Side-chain replacements in a minibinder against orotate phosphoribosyltransferase

The target was orotate phosphoribosyltransferase from Marichromatium.

Target sequence: MFRLRALLLPLGVALAISAPVGAETATSADGYQIHYNAIPTATLNPEIASEFKILRSKRRGMLNVGVRGPSEQGMGAPTRARVEVEALTPPSTEATRVPMREITIPERGTVHYVGEFPIEEEQLMVFRIAVTPEGSDQTTKVELEQQFFTED

Starting binder sequence: GFSLAEFFKENPEDFRTLAQLFQQYLGMGEEDFKKFVKEVDEKELLSHERIRNYFIEKNPEKEEQAYGFFDTMFLMVPPLPGEKEDAQ

The predicted pose of the binder on its target:
């Protein structure tokens, strides 16, 4: 009895922990593509961090949000947007605004919305992200759950 | 000329970080990432835009994820030679 079920149970459970590849991407009802991620600022390239005045630190995080417009012929062009973000640190339910600023990179033709925040070892954060693209009257809301690690 | 593989050999922390991000966001394992880096060098893809377009050519079903990921990759990689040409 146990021998047969042991083969089935470990296989199913062990394979279930893959992160969804598209979890960091959403499409608005009117076709805007929204991508977002959160990383510790210590992972930034030093030249890029210096250029944009981002402090590289194992105790700071950064949320990055980008928007591309609708397109019938592939991916749309980078698009400006109003980006509003709140963060929660469970078990607290109190939301705190994350100030967002626009960063443009003309040589790459990209526009980004970046917010910085302190992080602690193993801290779980939940980000509520509201995006209203320029040229749209629709706000798309997404949620990102991210655990941060401050040790090497 | 510039070599991404040599850059990562000299900067193992950057290699580790980008390999983890490629795995997390694009589902590319470390061995496939090493192969991809070699292909980037062989084809002399000297900008993130050219690298993104090559990834999409090989993985057309991941086009949306690729644009989202590669637009943000500039934050983890130093400026590439082809991007300096576009800055003039």
């Amino acid at each position: 009895m146990f021998r047969l079920r042991a083969l089935l149970l470990p296989l199913g459970v062990a394979l279930a922990i893959s992160a969804p590849v598209g979890a960091e991407t959403a499409t608005s009802a009117d076709g805007y593509q929204i991508h977002y991620n959160a990383i510790p600022t210590a992972t930034l390239n030093p030249e890029i961090a210096s250029e944009f005045k981002i402090l590289r630190s194992k105790r700071r995080g950064m949320l990055n949000v980008g928007v591309r417009g609708p397109s019938e012929q592939g991916m749309g062009a980078p698009t400006r947007a109003r980006v509003e973000v709140e963060a929660l640190t469970p078990p607290s339910t109190e939301a705190t605004r994350v100030p967002m600023r626009e960063i443009t990179i003309p040589e790459r033709g990209t526009v980004h919305y970046v917010g910085e925040f302190p992080i602690e070892e193993e801290q779980l954060m939940v980000f509520r992200i509201a995006v209203t693209p320029e040229g749209s009257d629709q706000t798309t809301k997404v949620e990102l759950e991210q655990q941060f690690f401050t040790e090497d | 000329g510039f070599s991404l593989a040599e850059f990562f050999k000299e900067n193992p922390e950057d290699f580790r970080t980008l390999a983890q991000l490629f795995q997390q966001y694009l589902g590319m394992g470390e061995e496939d990432f090493k192969k991809f880096v070699k292909e980037v060098d062989e084809k002399e893809l000297l900008s993130h835009e050219r690298i993104r377009n090559y990834f999409i050519e090989k993985n057309p079903e991941k086009e949306e994820q690729a644009y989202g990921f590669f637009d943000t990759m500039f934050l983890m990689v130093p400026p590439l030679p082809g991007e300096k040409e576009d800055a003039q």

All structures and binding effects described here were predicted by computation, and none was measured.

(1) All told, the Leu75Arg/Glu83Asp/Asp86Leu mutant was predicted to bind far more weakly than the template, the best design so far and here the starting sequence. Binder Leu75, in helix 5, had rested on target Leu44 and shared a backbone hydrogen bond with Asn45, while binder Glu83 had formed a salt bridge with target Arg108. The mutant could not be placed reliably, but a charge beside the nonpolar Leu44 was a plausible liability.

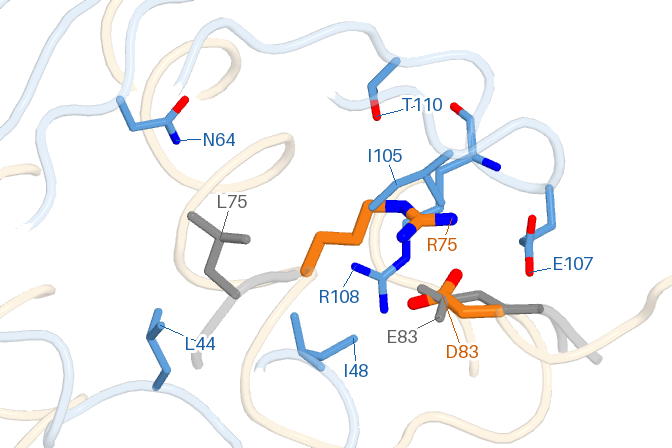
Leu75Arg and Glu83Asp laid onto the template's pose, with old side chains gray, new ones orange and target residues, including Leu44 and Arg108, blue. Dashes in these pictures mark polar contacts in a single prediction; the text follows the consensus of the predictions, so the two can differ.

(2) The Asp71Tyr/Ala87His mutant was compared with the template, and its predicted binding was judged worse. Binder Asp71, in helix 5, had paired with target Arg68, and binder Ala87 had lain against target Glu107. No dependable complex emerged. Tyrosine could not supply the negative charge of the salt bridge, which may have accounted for the loss.

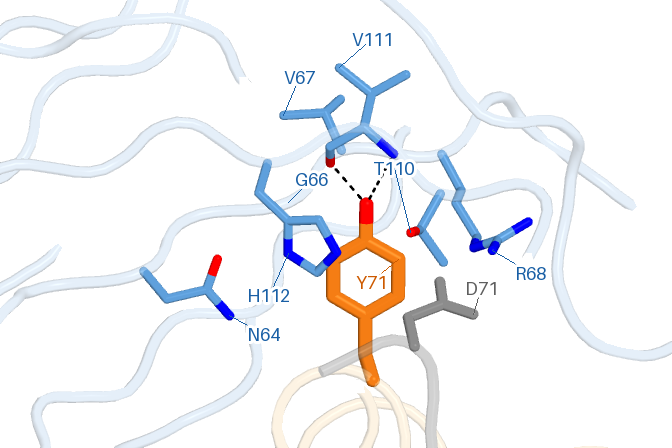
Asp71Tyr with target Arg68, Thr110 and His112.

(3) His48Tyr, Tyr67Gln and Gly68Tyr yielded a binder expected to grip the target less firmly. In the template, His48 had touched target Arg108, Tyr67 had covered target Arg68 and Met75, and Gly68 had grazed target His35. The mutant's placement was uncertain, leaving the lost ring at position 67 and crowding at position 68 as possible causes.

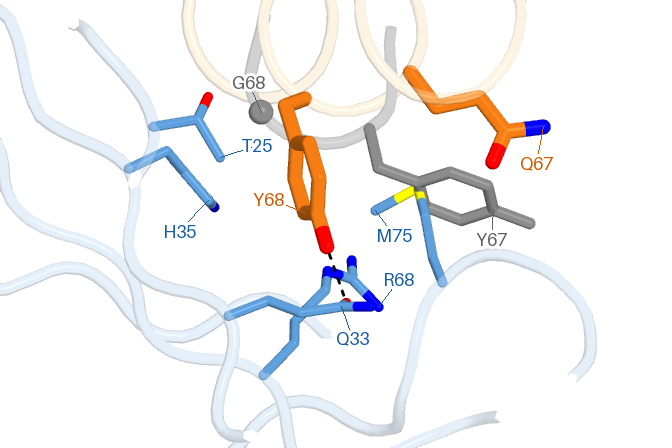
Gly68Tyr and Tyr67Gln with target His35, Arg68 and Met75.

(4) With Glu63Arg and Asp71Ala engineered in, the binder was modelled as a looser partner. Its Glu63 had leaned on target Met75, and its Asp71 had countered the charge of target Arg68. Although no reliable geometry was obtained, both replacements made helix 5 more positive, which probably suited that arginine poorly.

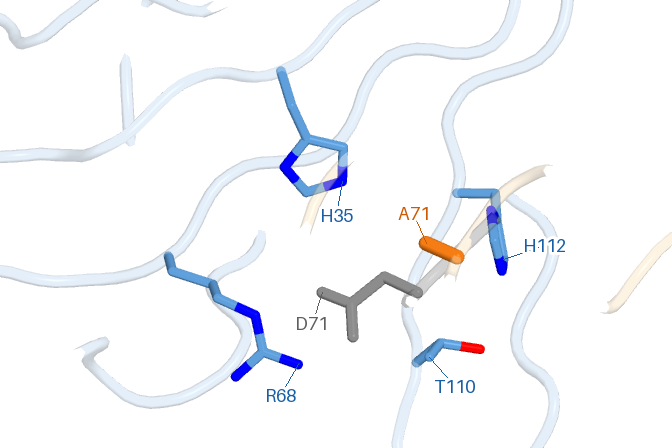
Asp71Ala with target His35, Arg68 and His112.

(5) Overall, the Lys35Glu/Met76Leu mutant was predicted to bind much as the template did, and it was not kept. Binder position 35, in helix 3, had no lasting target contact with either charge. Binder Leu76 settled against target Leu44, whereas methionine had only brushed the nearby surface, and binder Asp71 gained a backbone hydrogen bond to target His112. These additions brought no evident benefit.

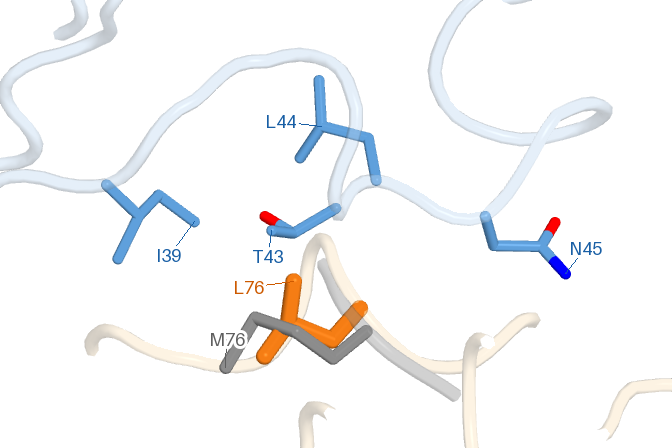
Met76Leu with target Ile39, Thr43, Leu44 and Asn45.

(6) When the Gly68His/Pro78Asn mutant was assessed, its computed binding was about equivalent, so the template stood. Binder His68 met target His35, and loop residue Asn78 made a backbone hydrogen bond to target Asn45 in place of proline's packing. The binder shifted, its Glu13 gaining a salt bridge to target Lys58 while its Glu63 left target Met75 and its Tyr67 left target Arg68. Gains and losses apparently cancelled.

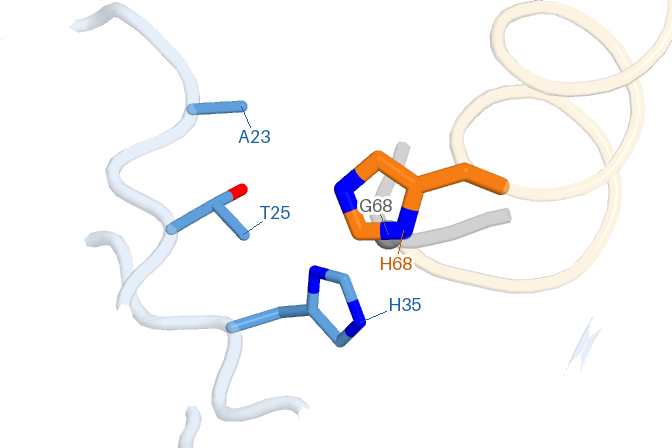
Gly68His with target Ala23, Thr25 and His35.

(7) Glu63Tyr and Val77Tyr produced a binder with a weaker predicted grip. Binder Glu63 had contacted target Met75, while Val77, in the loop after helix 5, had skimmed target Asn45, Ile48 and Arg108. Either ring may have been too bulky, but without a trustworthy complex the cause remained open.

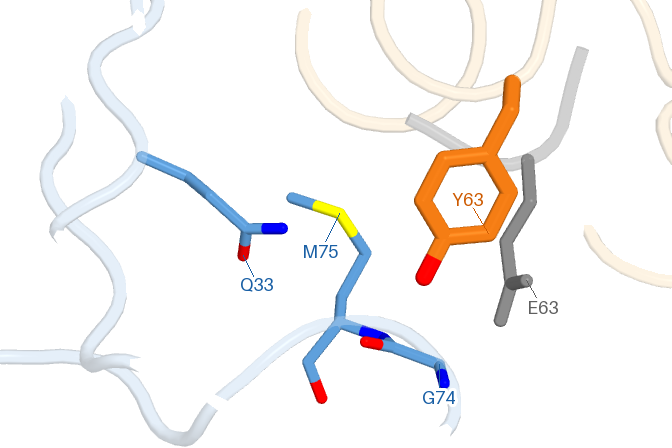
Glu63Tyr with target Gln33, Gly74 and Met75.

(8) Once Leu26Trp, Gly68Phe and Met76Gln were introduced, the target was expected to find the binder a looser partner. Binder Leu26 had made no stable target contact, Gly68 had just reached target His35, and Met76 had lightly touched target Ile39, Thr43 and Asn45. The binding mode was unresolved; added bulk, or a polar amide near Ile39, could have been responsible.

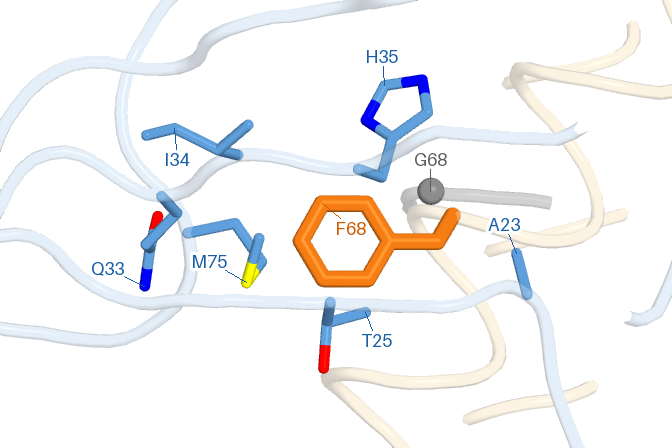
Gly68Phe with target Thr25, Gln33 and His35.

(9) On balance, the Thr72His/Phe74Ser mutant bound about the same in the prediction and was set aside. Binder His72 kept a hydrogen bond to target Asn37, added one to Asn64 and reached Ile39. Binder Ser74 gave up the ring's packing against target Ile48 and Ile105 but hydrogen-bonded to Thr110 and His112. Either the polar contacts compensated, or the phenylalanine had contributed less than its contacts suggested.

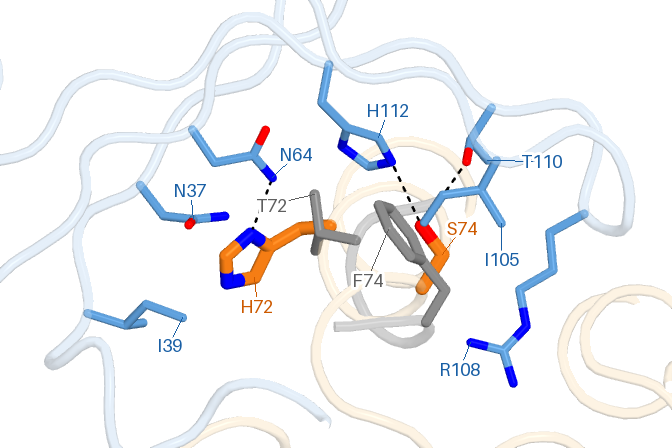
Phe74Ser and Thr72His with target Asn37, Asn64, Thr110 and His112.

(10) The Glu64His/Tyr67Phe mutant was weighed against the template; its modelled binding was judged similar, and it was not adopted. Binder His64 stayed on target Met75 but lost the hydrogen bond to Thr27. Binder Phe67 covered target Arg68 and Met75 as tyrosine had, suggesting that the ring mattered more than its hydroxyl.

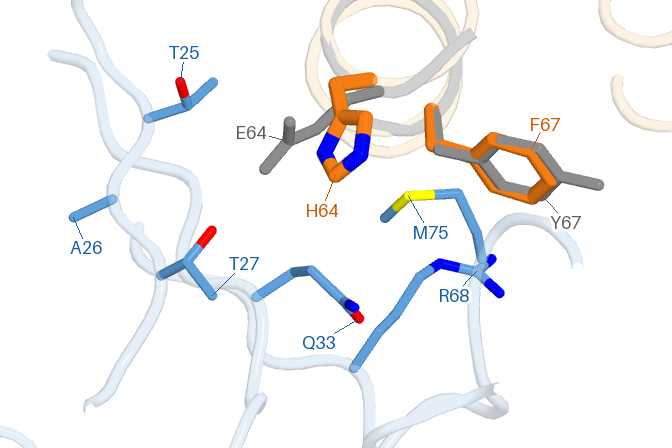
Glu64His and Tyr67Phe with target Thr27, Arg68 and Met75.

(11) His48Asp and Phe74Tyr gave a binder predicted to grip about as firmly as the template, which was retained. Binder Asp48, in helix 4, formed a salt bridge with target Arg108. Binder Tyr74 still touched target Ile105 and Arg108, but lost Ile48, His112 and the backbone hydrogen bond to Arg108. The new charge pair may have offset a poorer fit of the ring.

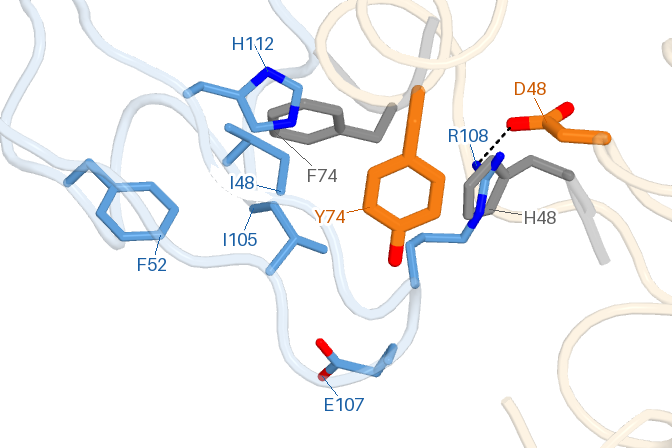
Phe74Tyr and His48Asp with target Ile48, Ile105 and Arg108.

(12) Engineering in Met76Arg and Glu83Lys made the binder a looser partner in the calculations. No convincing complex was found, but lysine put a positive charge where binder Glu83, in helix 6, had paired with target Arg108. Arginine put another where binder Met76 had bordered target Ile39. Like-charge repulsion and the cost of burying a charge were both plausible.

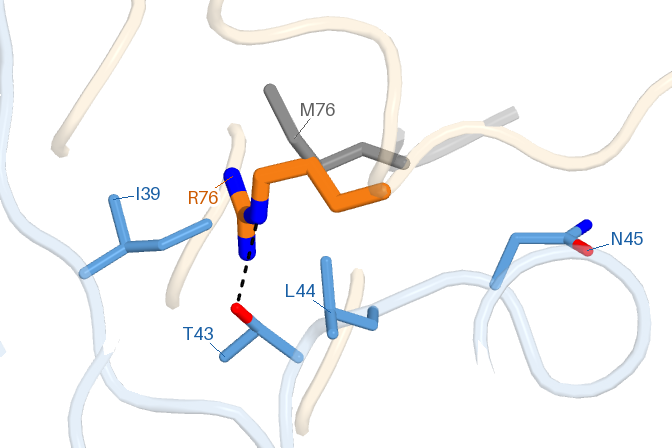
Met76Arg with target Ile39, Thr43 and Leu44.

(13) Taken as a whole, the Gly68Thr/Asp71Tyr/Ala87Lys mutant was computed to bind more weakly. Its position on the target was uncertain. Binder Lys87 might have attracted target Glu107, which alanine had touched, but the salt bridge to target Arg68 was again forfeited. The recurring decline pointed to binder Asp71, although it was never replaced alone.

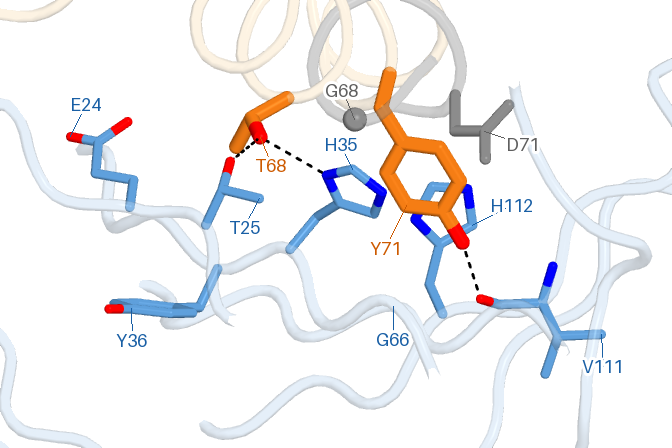
Asp71Tyr and Gly68Thr with target Thr25, His35 and His112.

(14) The Gln65Val/Tyr67Asp/Phe74Leu mutant was evaluated, and its predicted binding was worse. Binder Gln65 had scarcely reached target Gly22 and Thr25, whereas binder Tyr67 and Phe74 had lain against the target patches around Met75 and Ile105, respectively. Removing both rings may have cost too much packing, though no secure model of the complex was available to confirm it.

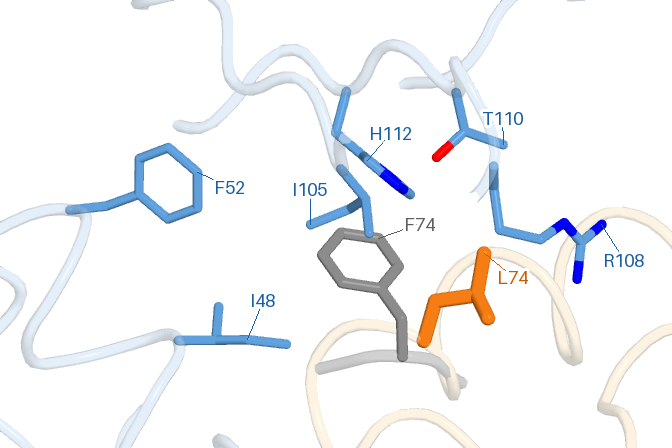
Phe74Leu with target Ile48, Ile105 and His112.

(15) Phe74Ala and Glu83Asp yielded a binder predicted to grip far more firmly, and it became the template. Binder Ala74 sat against target Ile105, Arg108 and Thr110, while the shorter Asp83 lost its salt bridge and only grazed target Glu107 and Arg108. Elsewhere, binder Tyr25 gained a backbone hydrogen bond with target Gly22, and binder Met76 settled on target Thr43. The local contacts did not explain so large a gain. Removing the ring may have let the helices seat better, but neither replacement was tested alone.

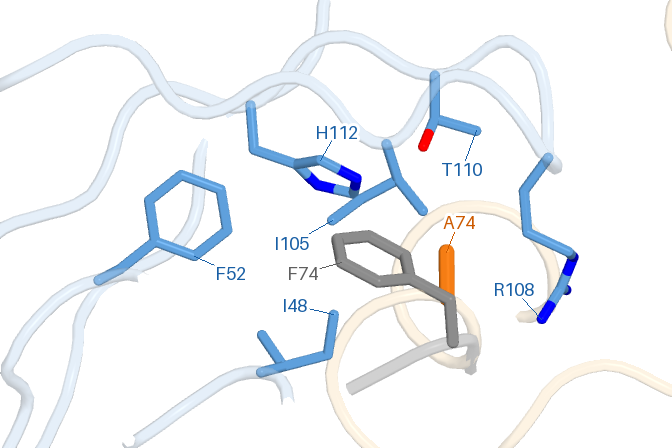
Phe74Ala with target Ile105, Arg108 and Thr110.

(16) With Met76Val and Val77Ala built into this template, the binder was modelled as a tighter partner, and both were carried forward. Binder Val76 kept methionine's contact with target Thr43, lost Ile39 and formed a backbone hydrogen bond with Asn45. Binder Ala77, like valine before it, made only glancing contact. Smaller side chains possibly allowed the two backbones to approach.

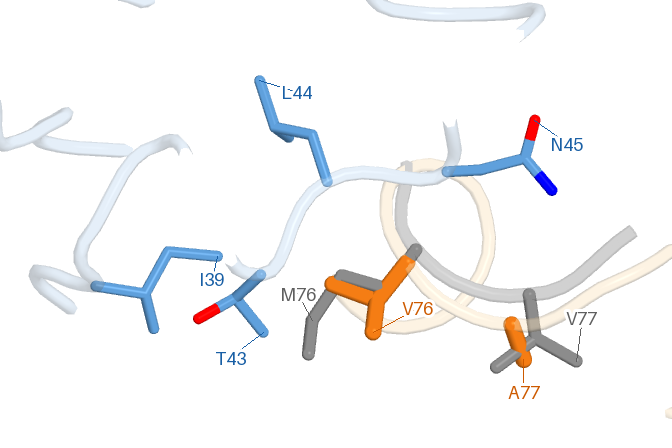
Met76Val and Val77Ala with target Ile39, Thr43 and Asn45.

(17) All told, the Asp14Val/Glu49Ile/Val76Met mutant was predicted to bind more strongly, and it became the template. Neither acidic residue had held a steady contact, whereas binder Ile49 lay against target Arg108 and binder Val14 brushed target Thr43. The restored Met76 regained target Ile39 but gave up the backbone bond to Asn45. The binder shifted, bringing its Leu21 onto target Asn37 and its Tyr25 onto target Thr25 and His35. This fuller engagement of helix 2 may have outweighed lost packing on target Ile105.

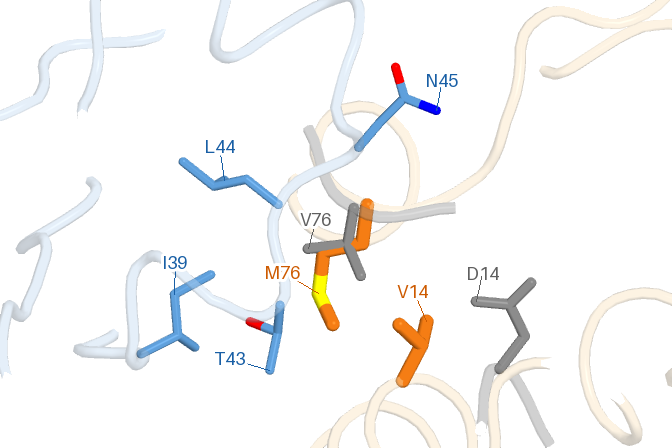
Val76Met and Asp14Val with target Ile39, Thr43 and Asn45.

(18) The Gly68Tyr/Met76Phe mutant was set against the template, and its computed binding was judged far worse. Binder Tyr68 pressed on target His35, and binder Phe76 added target Leu44 and Met62 to methionine's contacts. However, the binder moved, pulling its Leu21 from target Asn37 and its Tyr25 from target Ala23 and Thr25. The rings seemingly gained local packing at the expense of this part of helix 2.

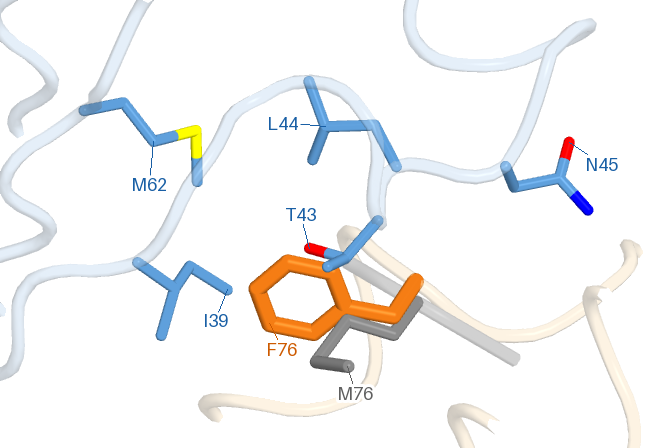
Met76Phe with target Ile39, Leu44 and Met62.

The best design was mutant 17, predicted to bind far better than the start. It carried Asp14Val, Glu49Ile, Phe74Ala, Val77Ala and Glu83Asp, with position 76 returned to methionine.

Final binder sequence: GFSLAEFFKENPEVFRTLAQLFQQYLGMGEEDFKKFVKEVDEKELLSHIRIRNYFIEKNPEKEEQAYGFFDTMALMAPPLPGDKEDAQ

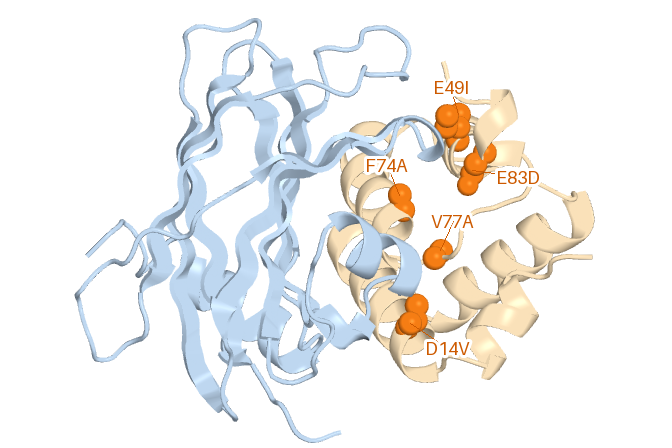
The final complex, with the target pale blue, the binder pale orange and side chains that differ from the start as orange spheres.

The predictions favored an interface centred on binder helix 5, with an aromatic ring at position 67 and aspartate at 71 against target Arg68, a hydrogen-bonding side chain at 72 for target Asn37, and leucine at 75, whose backbone paired with target Asn45. In helix 2, binder Gln20, Leu21, Gln24 and Tyr25 extended the interface over target Ala19 to Thr25 and His35 to Asn37. Target Arg108 was met by binder His48, the nonpolar Ile49 and the acidic Asp83, which formed a salt bridge with it in the final model. The best-ranked combinations had alanine at binder positions 74 and 77, and methionine or valine at 76.

The predictions disfavored mutants that removed the binder's acid at 71 or ring at 67, replaced Glu63, or placed a positive charge at 75, 76 or 83. Glycine was the safest choice at 68, where histidine was tolerated but phenylalanine, tyrosine and threonine appeared only in poorer mutants, as did glutamine and phenylalanine at 76. Because replacements were always combined, these preferences remained inferences. Together they favored matched charges at the target's arginines and side chains compact enough to let helices 2 and 5 lie on the target together.